# Designing a minibinder for an ImmA/IrrE family metallo-endopeptidase

The target is an ImmA/IrrE family metallo-endopeptidase from Clostridia, or possibly one domain of it.

Target sequence: MILLSDIYAAIGKQGAKMFVYPIDFTPAATIEYGGSYAVFFDPSRCINMAAAKHCLAHECGHCATGATHRLSSRWDIISKHEYKANRWAIENFLPYDTLTAAMQTGLTEPWLLADYFDMPQPFIEAAIEHYAVHKEKNFAETT

Starting binder sequence: SFKEKYKDIDKMSDEQARELVEEAKRAAKTGEELDEFIWAILQAIPPGPDPKRAYERANKRLDLLFQ

Predicted structure:
Amino acid sequence: MILLSDIYAAIGKQGAKMFVYPIDFTPAATIEYGGSYAVFFDPSRCINMAAAKHCLAHECGHCATGATHRLSSRWDIISKHEYKANRWAIENFLPYDTLTAAMQTGLTEPWLLADYFDMPQPFIEAAIEHYAVHKEKNFAETT
Amino acid sequence: SFKEKYKDIDKMSDEQARELVEEAKRAAKTGEELDEFIWAILQAIPPGPDPKRAYERANKRLDLLFQ
Repeated sequence: MILLSDIYAAIGKQGAKMFVYPIDFTPAATIEYGGSYAVFFDPSRCINMAAAKHCLAHECGHCATGATHRLSSRWDIISKHEYKANRWAIENFLPYDTLTAAMQTGLTEPWLLADYFDMPQPFIEAAIEHYAVHKEKNFAETT
Repeated sequence: SFKEKYKDIDKMSDEQARELVEEAKRAAKTGEELDEFIWAILQAIPPGPDPKRAYERANKRLDLLFQ
């Protein structure tokens, strides 16, 4: 299971401060300010804890990689920042060994893994795709 | 139930909430119990127009928890 408390603590370890704030258009945002990061989180935009964990893990990825959207950021840079943030969040919160250990217990479908880790199915699917394509790992060849 | 355990968290004074946070830090034996407490703090913020006080309370409680 991936814990909300661990994600919150990981944001702090990046030197970021989290603020609960009514954003209205997105569940969370990370802003670089004065050599630090501020993470703004609107829990009213999350239907459950799993959704909150997903968005905060992603914001932690922005803090960790420094791939943040400054006020002057160009739109073509934004997509690169999102890719870096997502990759970091997957590798940090759902390491390959953790994912494969769960699969070896018989949890081979994304919806089973999503339930097991208490994370949204899209996060699990992104993690599986990441390791299968970018790390050249093959989950089907386990003995 | 998590809902019944923390049902009055939004009605507590700042001093009552500080005591609850310190008790939760001592009493939480698993990360799942801690997550239930964090989620209760977050869910005490009502939907709709900005109830500034509710956001301020949530931030204070989270700050105490993660100092």

Nothing here was tested at the bench: all structures and effects on binding are computed.

1. How do p.Leu34Met and p.Ile38Phe, both in the binder's third helix, affect the starting design? Prediction: the pair is neutral. Leu34 rests against target Ser5, whereas Met34 finds no lasting partner. Phe38 keeps the contacts of Ile38 with target Leu4 and Ser5 and also reaches Tyr8. Elsewhere, binder Trp39 gains contacts while binder Asn59 loses its hydrogen bond to the target backbone, so gains and losses may cancel. The starting design remains the current lead.

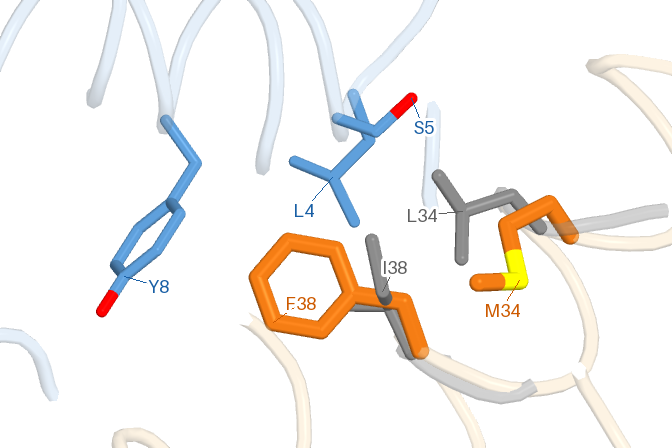
The p.Ile38Phe and p.Leu34Met mutations beside target Leu4, Ser5 and Tyr8, with old side chains gray, new ones orange and target residues blue. These views use one predicted model apiece and draw its polar contacts as dashes; a bond that most other predictions lack is treated as absent in the text.

2. What does p.Asn59Lys do in the binder's fourth helix? Prediction: affinity falls, and the mutation is dropped. Asn59 lies against target Phe19 and Val20, in a strand, and hydrogen bonds to the Val20 backbone. The variant cannot be placed reliably on the target. A short amide probably fits this strand better than a long, charged lysine, which could also be repelled by target Lys17.

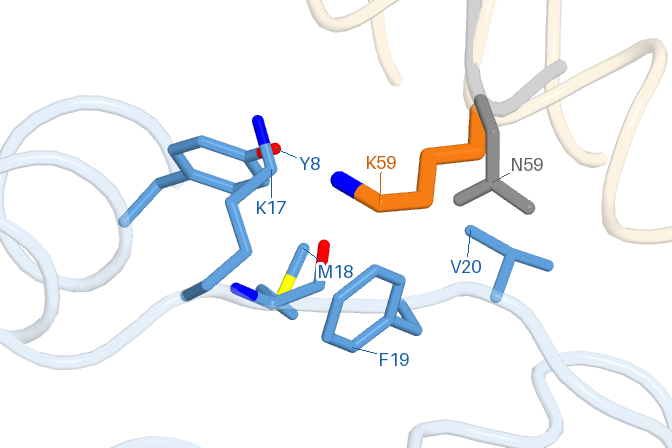
The p.Asn59Lys variant overlaid on the earlier pose, near target Lys17, Phe19 and Val20.

3. What follows from combining p.Asp35Thr in the third helix with p.Asp50Tyr in a binder loop? Prediction: the variant scores far below the current lead and is discarded. Asp35 touches target Leu3, Leu4 and Met49, and hydrogen bonds to the Ser5 side chain and the backbone of Leu4 and Ser5. Asp50 has no stable target contact. The new binding mode is uncertain, but losing a carboxylate suited to the exposed backbone amides at the start of a helix is the likelier cause.

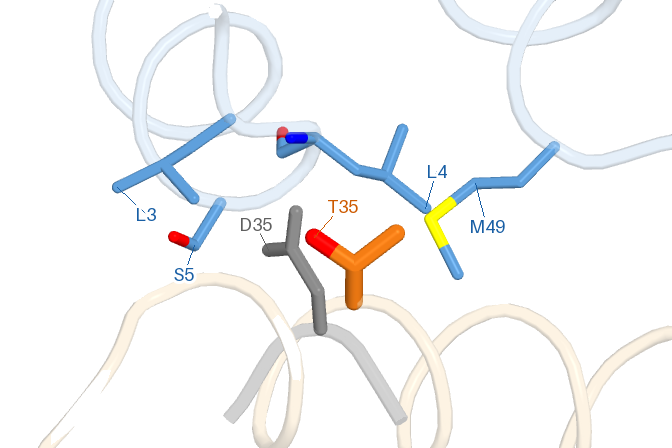
The p.Asp35Thr mutation overlaid on the earlier pose, beside target Leu3, Leu4, Ser5 and Met49.

4. How does p.Asp35Thr fare alongside p.Asn59Arg? Prediction: the combination is strongly deleterious and is not kept. It replaces two binder residues that hydrogen bond to the target backbone, Asp35 at Leu4 and Ser5, and Asn59 at Val20. No dependable complex emerges. Both variants carrying Thr35 do very badly, which casts suspicion on it, although arginine may share lysine's difficulties at position 59.

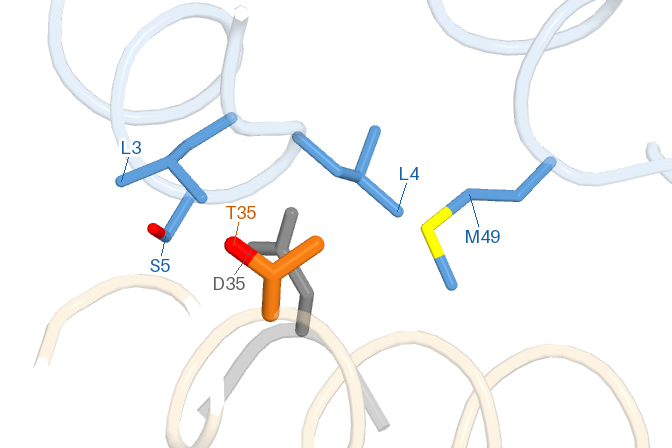
The p.Asp35Thr mutation of this variant, laid onto the earlier pose near target Leu3, Leu4, Ser5 and Met49.

5. What is the effect of p.Glu32Ile in the third helix? Prediction: affinity is essentially unchanged, so Glu32 stays. Both glutamate and isoleucine lean on target Met1, at the tip of the chain. This contact seems to need only some side-chain carbon, with little regard for charge.

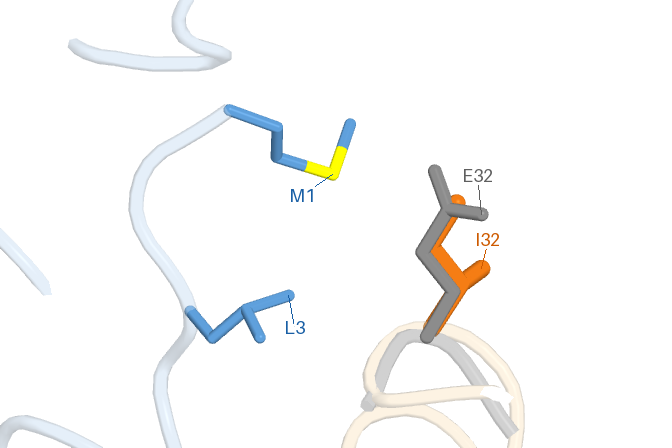
The p.Glu32Ile mutation next to target Met1 and Leu3.

6. Where do p.Tyr55His and p.Phe66Tyr, both in the fourth helix, leave the design? Prediction: it scores below the current lead, and neither is retained. Tyr55 covers target Val20, Tyr21 and Pro22, while Phe66 meets target Ser5 and Tyr8. The variant's position on the target is unresolved. Both replacements are more polar and may suit these largely nonpolar contacts less well, but their effects cannot be separated.

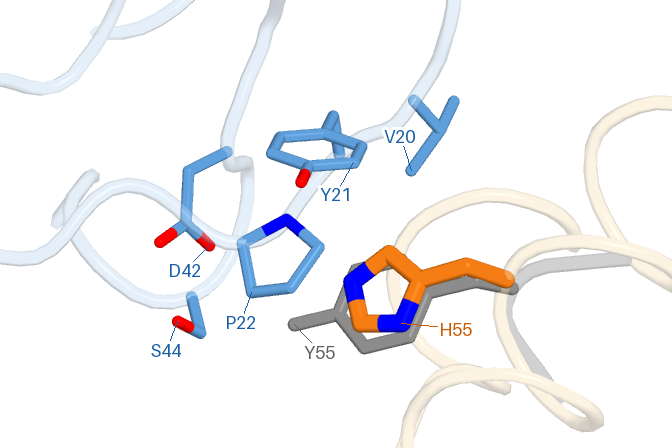
The p.Tyr55His mutation near target Val20, Tyr21, Pro22, Asp42 and Ser44.

7. What happens with p.Leu42Phe in the third helix and p.Pro47Ala in the following loop? Prediction: affinity rises, and this variant becomes the current lead. Phe42 meets target Phe41 and Pro43, just as Leu42 does. Neither residue at binder position 47 holds a target contact, and binder Trp39 loses touch with target Ala52. The ring might fill its space better, or alanine might relax the loop; the contacts do not decide between them.

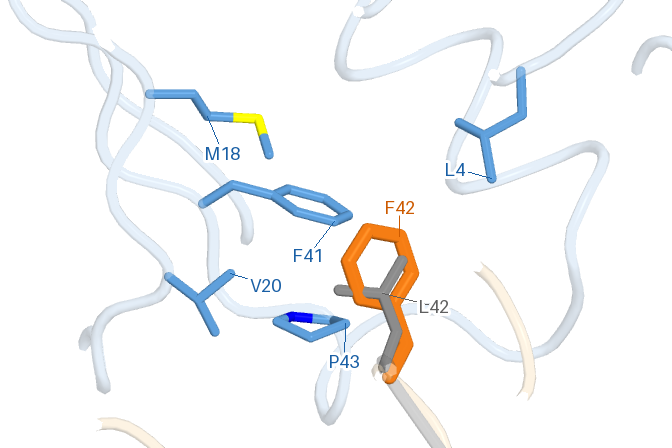
The p.Leu42Phe mutation among target Leu4, Val20, Phe41 and Pro43.

8. How does the design respond to p.Arg61Met in the fourth helix? Prediction: the mutation is beneficial and joins the current lead. Neither arginine nor methionine contacts the target steadily. Binder Ile45 actually loses its contact with target Pro43, and binder Tyr55 loses a contact with target Asp42 and a hydrogen bond to Ser44. The interface does not explain the gain, which may arise within the binder's own fold.

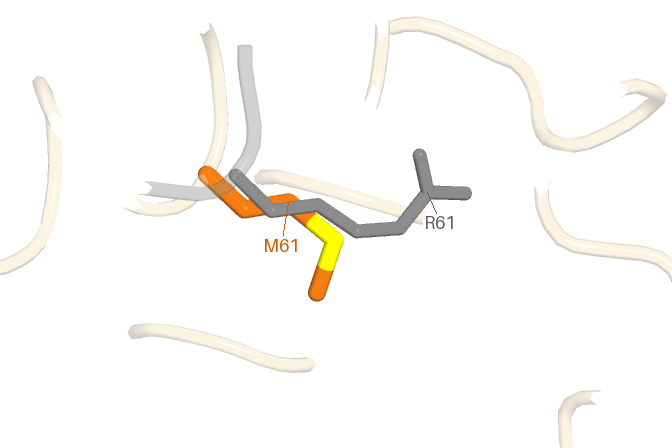
The p.Arg61Met mutation, with no target residue near enough to draw.

9. What do p.Glu32Asp and p.Ile38Gln do together in the third helix? Prediction: they are deleterious, and the current lead stands. Asp32 preserves the contact with target Met1. Gln38 retains target Leu4 but loses Ser5, and new contacts from binder Phe42 and Ile45 do not compensate. Since position 32 tolerates isoleucine, a polar amide against target Leu4 is the more plausible liability.

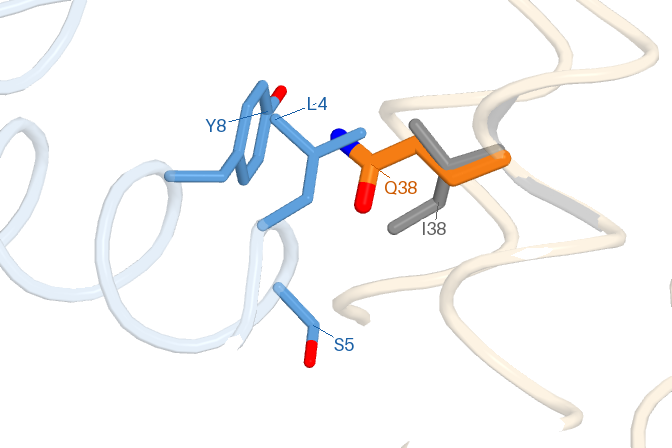
The p.Ile38Gln mutation facing target Leu4, Ser5 and Tyr8.

10. How does p.Phe66Met, near the binder's C-terminus, compare? Prediction: it scores level with the current lead and is not adopted. Methionine takes over the ring's contacts with target Ser5 and Tyr8, while binder Phe42 and Ile45 pick up target Val20. A sizeable nonpolar side chain appears sufficient here, aromatic or otherwise.

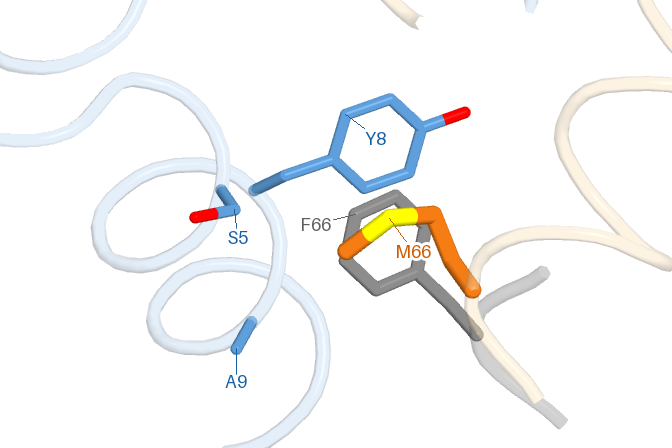
The p.Phe66Met mutation beside target Ser5, Tyr8 and Ala9.

11. What results from p.Glu36Leu in the third helix with p.Tyr55Phe in the fourth? Prediction: affinity holds steady, and neither mutation is carried forward. Binder position 36 only grazes target Met49 with either side chain. Phe55 still covers target Val20, Tyr21 and Pro22 but gives up tyrosine's hydrogen bond to Asp42. The ring therefore seems to matter more than its hydroxyl.

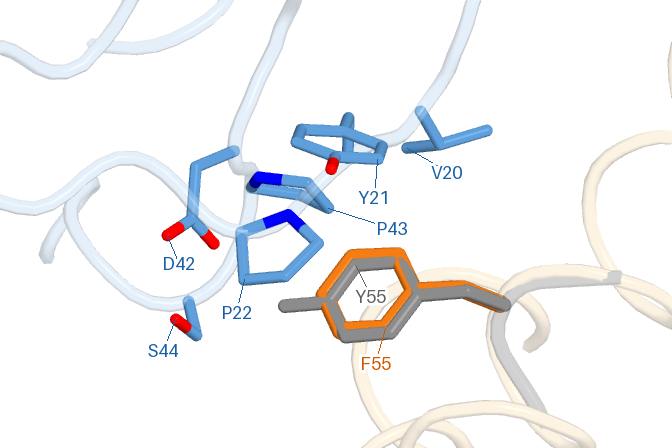
The p.Tyr55Phe mutation near target Val20, Tyr21, Pro22 and Asp42.

12. What comes of p.Ala28Leu in a binder loop and p.Leu34Ile in the third helix? Prediction: the variant scores above the current lead and replaces it. Position 28 has no lasting target contact before or after, and Ile34 merely brushes target Ser5, against which Leu34 rests. The added contacts lie elsewhere: binder Trp39 with target Ile47, binder Ile45 with target Pro43, and binder Tyr55 with target Asp42. Altered packing within the binder may seat it better.

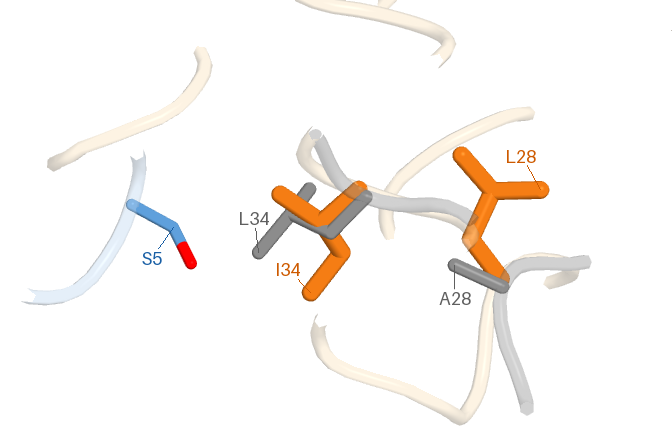
The p.Leu34Ile and p.Ala28Leu mutations, with target Ser5.

13. What if p.Ile34Leu and p.Phe42Leu restore two starting residues? Prediction: the change is neutral, so Ile34 and Phe42 remain. Leu34 settles back against target Ser5, and Leu42 touches target Val20 as well as Phe41 and Pro43. The three contacts gained in variant 12 disappear at no evident net cost. This hints that binder Leu28 and Ala47 contribute to the earlier gains, though neither is tested alone.

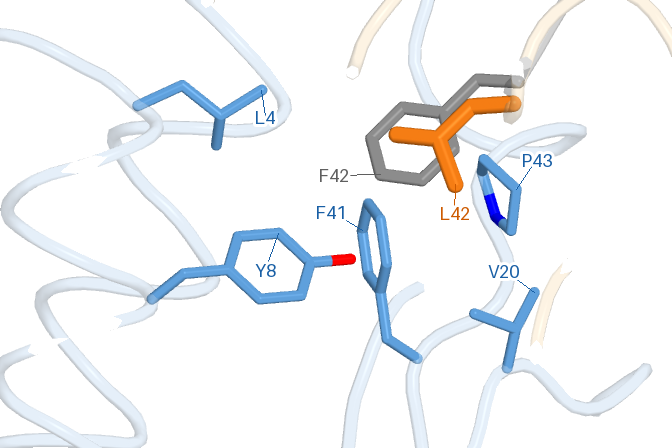
The p.Phe42Leu mutation among target Leu4, Val20, Phe41 and Pro43.

14. How do p.Phe42Met and p.Arg57Lys, in the third and fourth helices respectively, perform? Prediction: affinity neither rises nor falls appreciably, leaving the current lead in place. Met42 keeps target Phe41 and Pro43 and adds Val20, while binder position 57 stays positive and without a steady target partner. This hydrophobic patch apparently accepts leucine, phenylalanine or methionine.

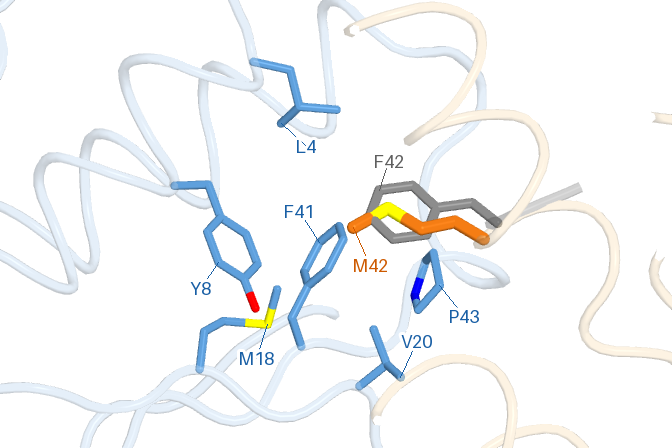
The p.Phe42Met mutation near target Met18, Val20, Phe41 and Pro43.

15. What is the outcome of p.Asp35Tyr with p.Asn59Leu? Prediction: affinity falls sharply, and both are rejected. Asp35 hydrogen bonds to target Leu4 and Ser5, and Asn59 to the Val20 backbone. The variant has no trustworthy docked arrangement. Tyrosine is probably too bulky to stand in for aspartate, and leucine's side chain cannot form hydrogen bonds. As in variant 4, either site or both could be responsible.

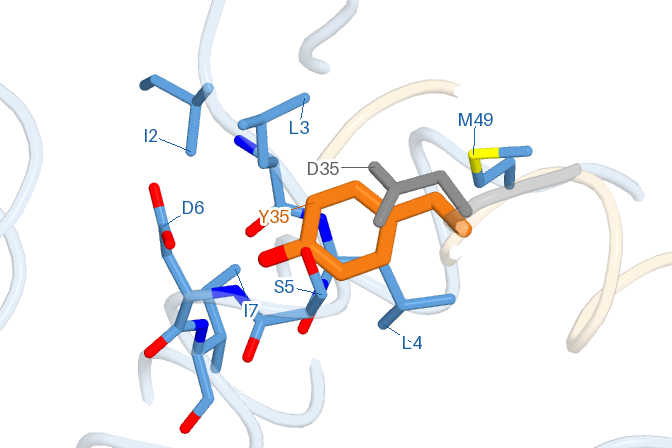
The p.Asp35Tyr mutation overlaid on the earlier pose, near target Leu3, Leu4, Ser5 and Met49.

16. How do p.Tyr55Glu and p.Leu62Glu in the fourth helix affect binding? Prediction: they are severely deleterious and are set aside. Tyr55 spans target Val20, Tyr21, Pro22 and Asp42, with hydrogen bonds to Asp42 and Ser44, while Leu62 lies against target Tyr8. Where the variant would sit is unclear. Placing charges on nonpolar surfaces is likely costly, and Glu55 could also repel target Asp42.

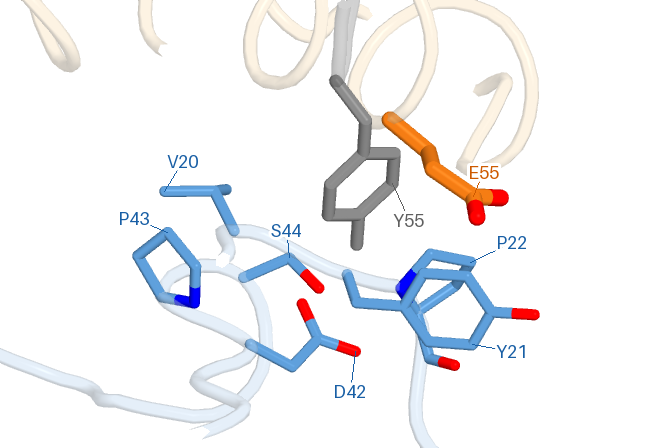
The p.Tyr55Glu mutation overlaid on the earlier pose, near target Val20, Pro22, Asp42 and Ser44.

17. What does p.Leu62Ala do by itself? Prediction: it is neutral, and Leu62 is retained. Alanine still touches target Tyr8. Binder Ile38 loses target Leu4 and Ser5, while binder Phe42 gains target Val20 and binder Asn59 gains target Phe19. Bulk seems dispensable at position 62, so the drop in variant 16 more likely reflects the added charges or the loss of the ring at position 55.

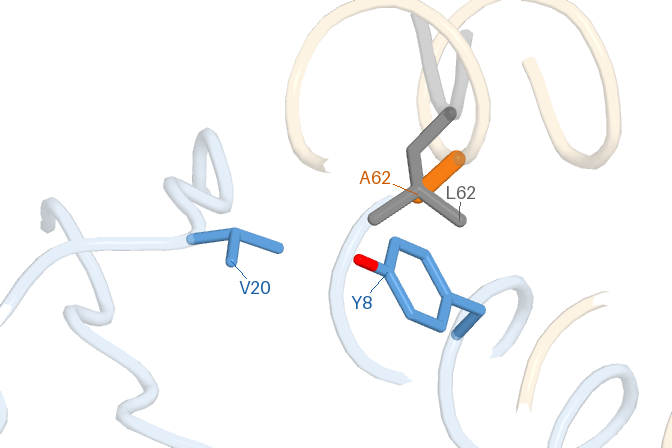
The p.Leu62Ala mutation near target Tyr8 and Val20.

The best design overall is variant 12, which carries p.Ala28Leu, p.Leu34Ile, p.Leu42Phe, p.Pro47Ala and p.Arg61Met. Its predicted affinity is far above that of the starting design, and its interface is modelled with confidence.

Final binder sequence: SFKEKYKDIDKMSDEQARELVEEAKRALKTGEEIDEFIWAIFQAIPAGPDPKRAYERANKMLDLLFQ

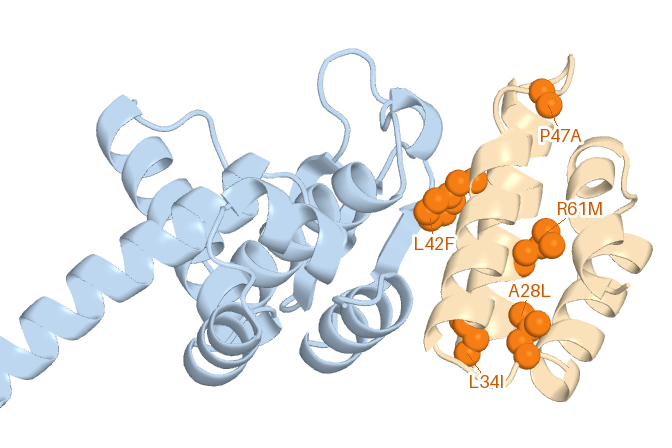
The final complex, with the target pale blue, the binder pale orange and side chains that differ from the start as orange spheres.

The predictions favor two short polar residues that engage the target backbone: binder Asp35 at target Leu4 and Ser5, and binder Asn59 at target Val20. Every variant replacing either scores lower, though only Asn59 is changed alone.

Around these, they favor nonpolar side chains on the binder: isoleucine or phenylalanine at 38 against target Leu4; phenylalanine, leucine or methionine at 42 against target Phe41 and Pro43; tyrosine or phenylalanine at 55 over target Val20 to Pro22; and leucine or alanine at 62 and phenylalanine or methionine at 66 against target Tyr8. Binder Trp39, against target Ile47 to Met49, and binder Asp63, in a salt bridge with target Lys17, also belong to the modelled interface but are never varied.

The predictions argue against a long, basic residue at binder position 59 and, on the evidence of paired mutations, against added polarity or charge at 38, 55, 62 and 66. With those contacts preserved, they favor exploring positions off the interface too, since every improved variant includes a nonpolar replacement at one of them: 28, 47 or 61.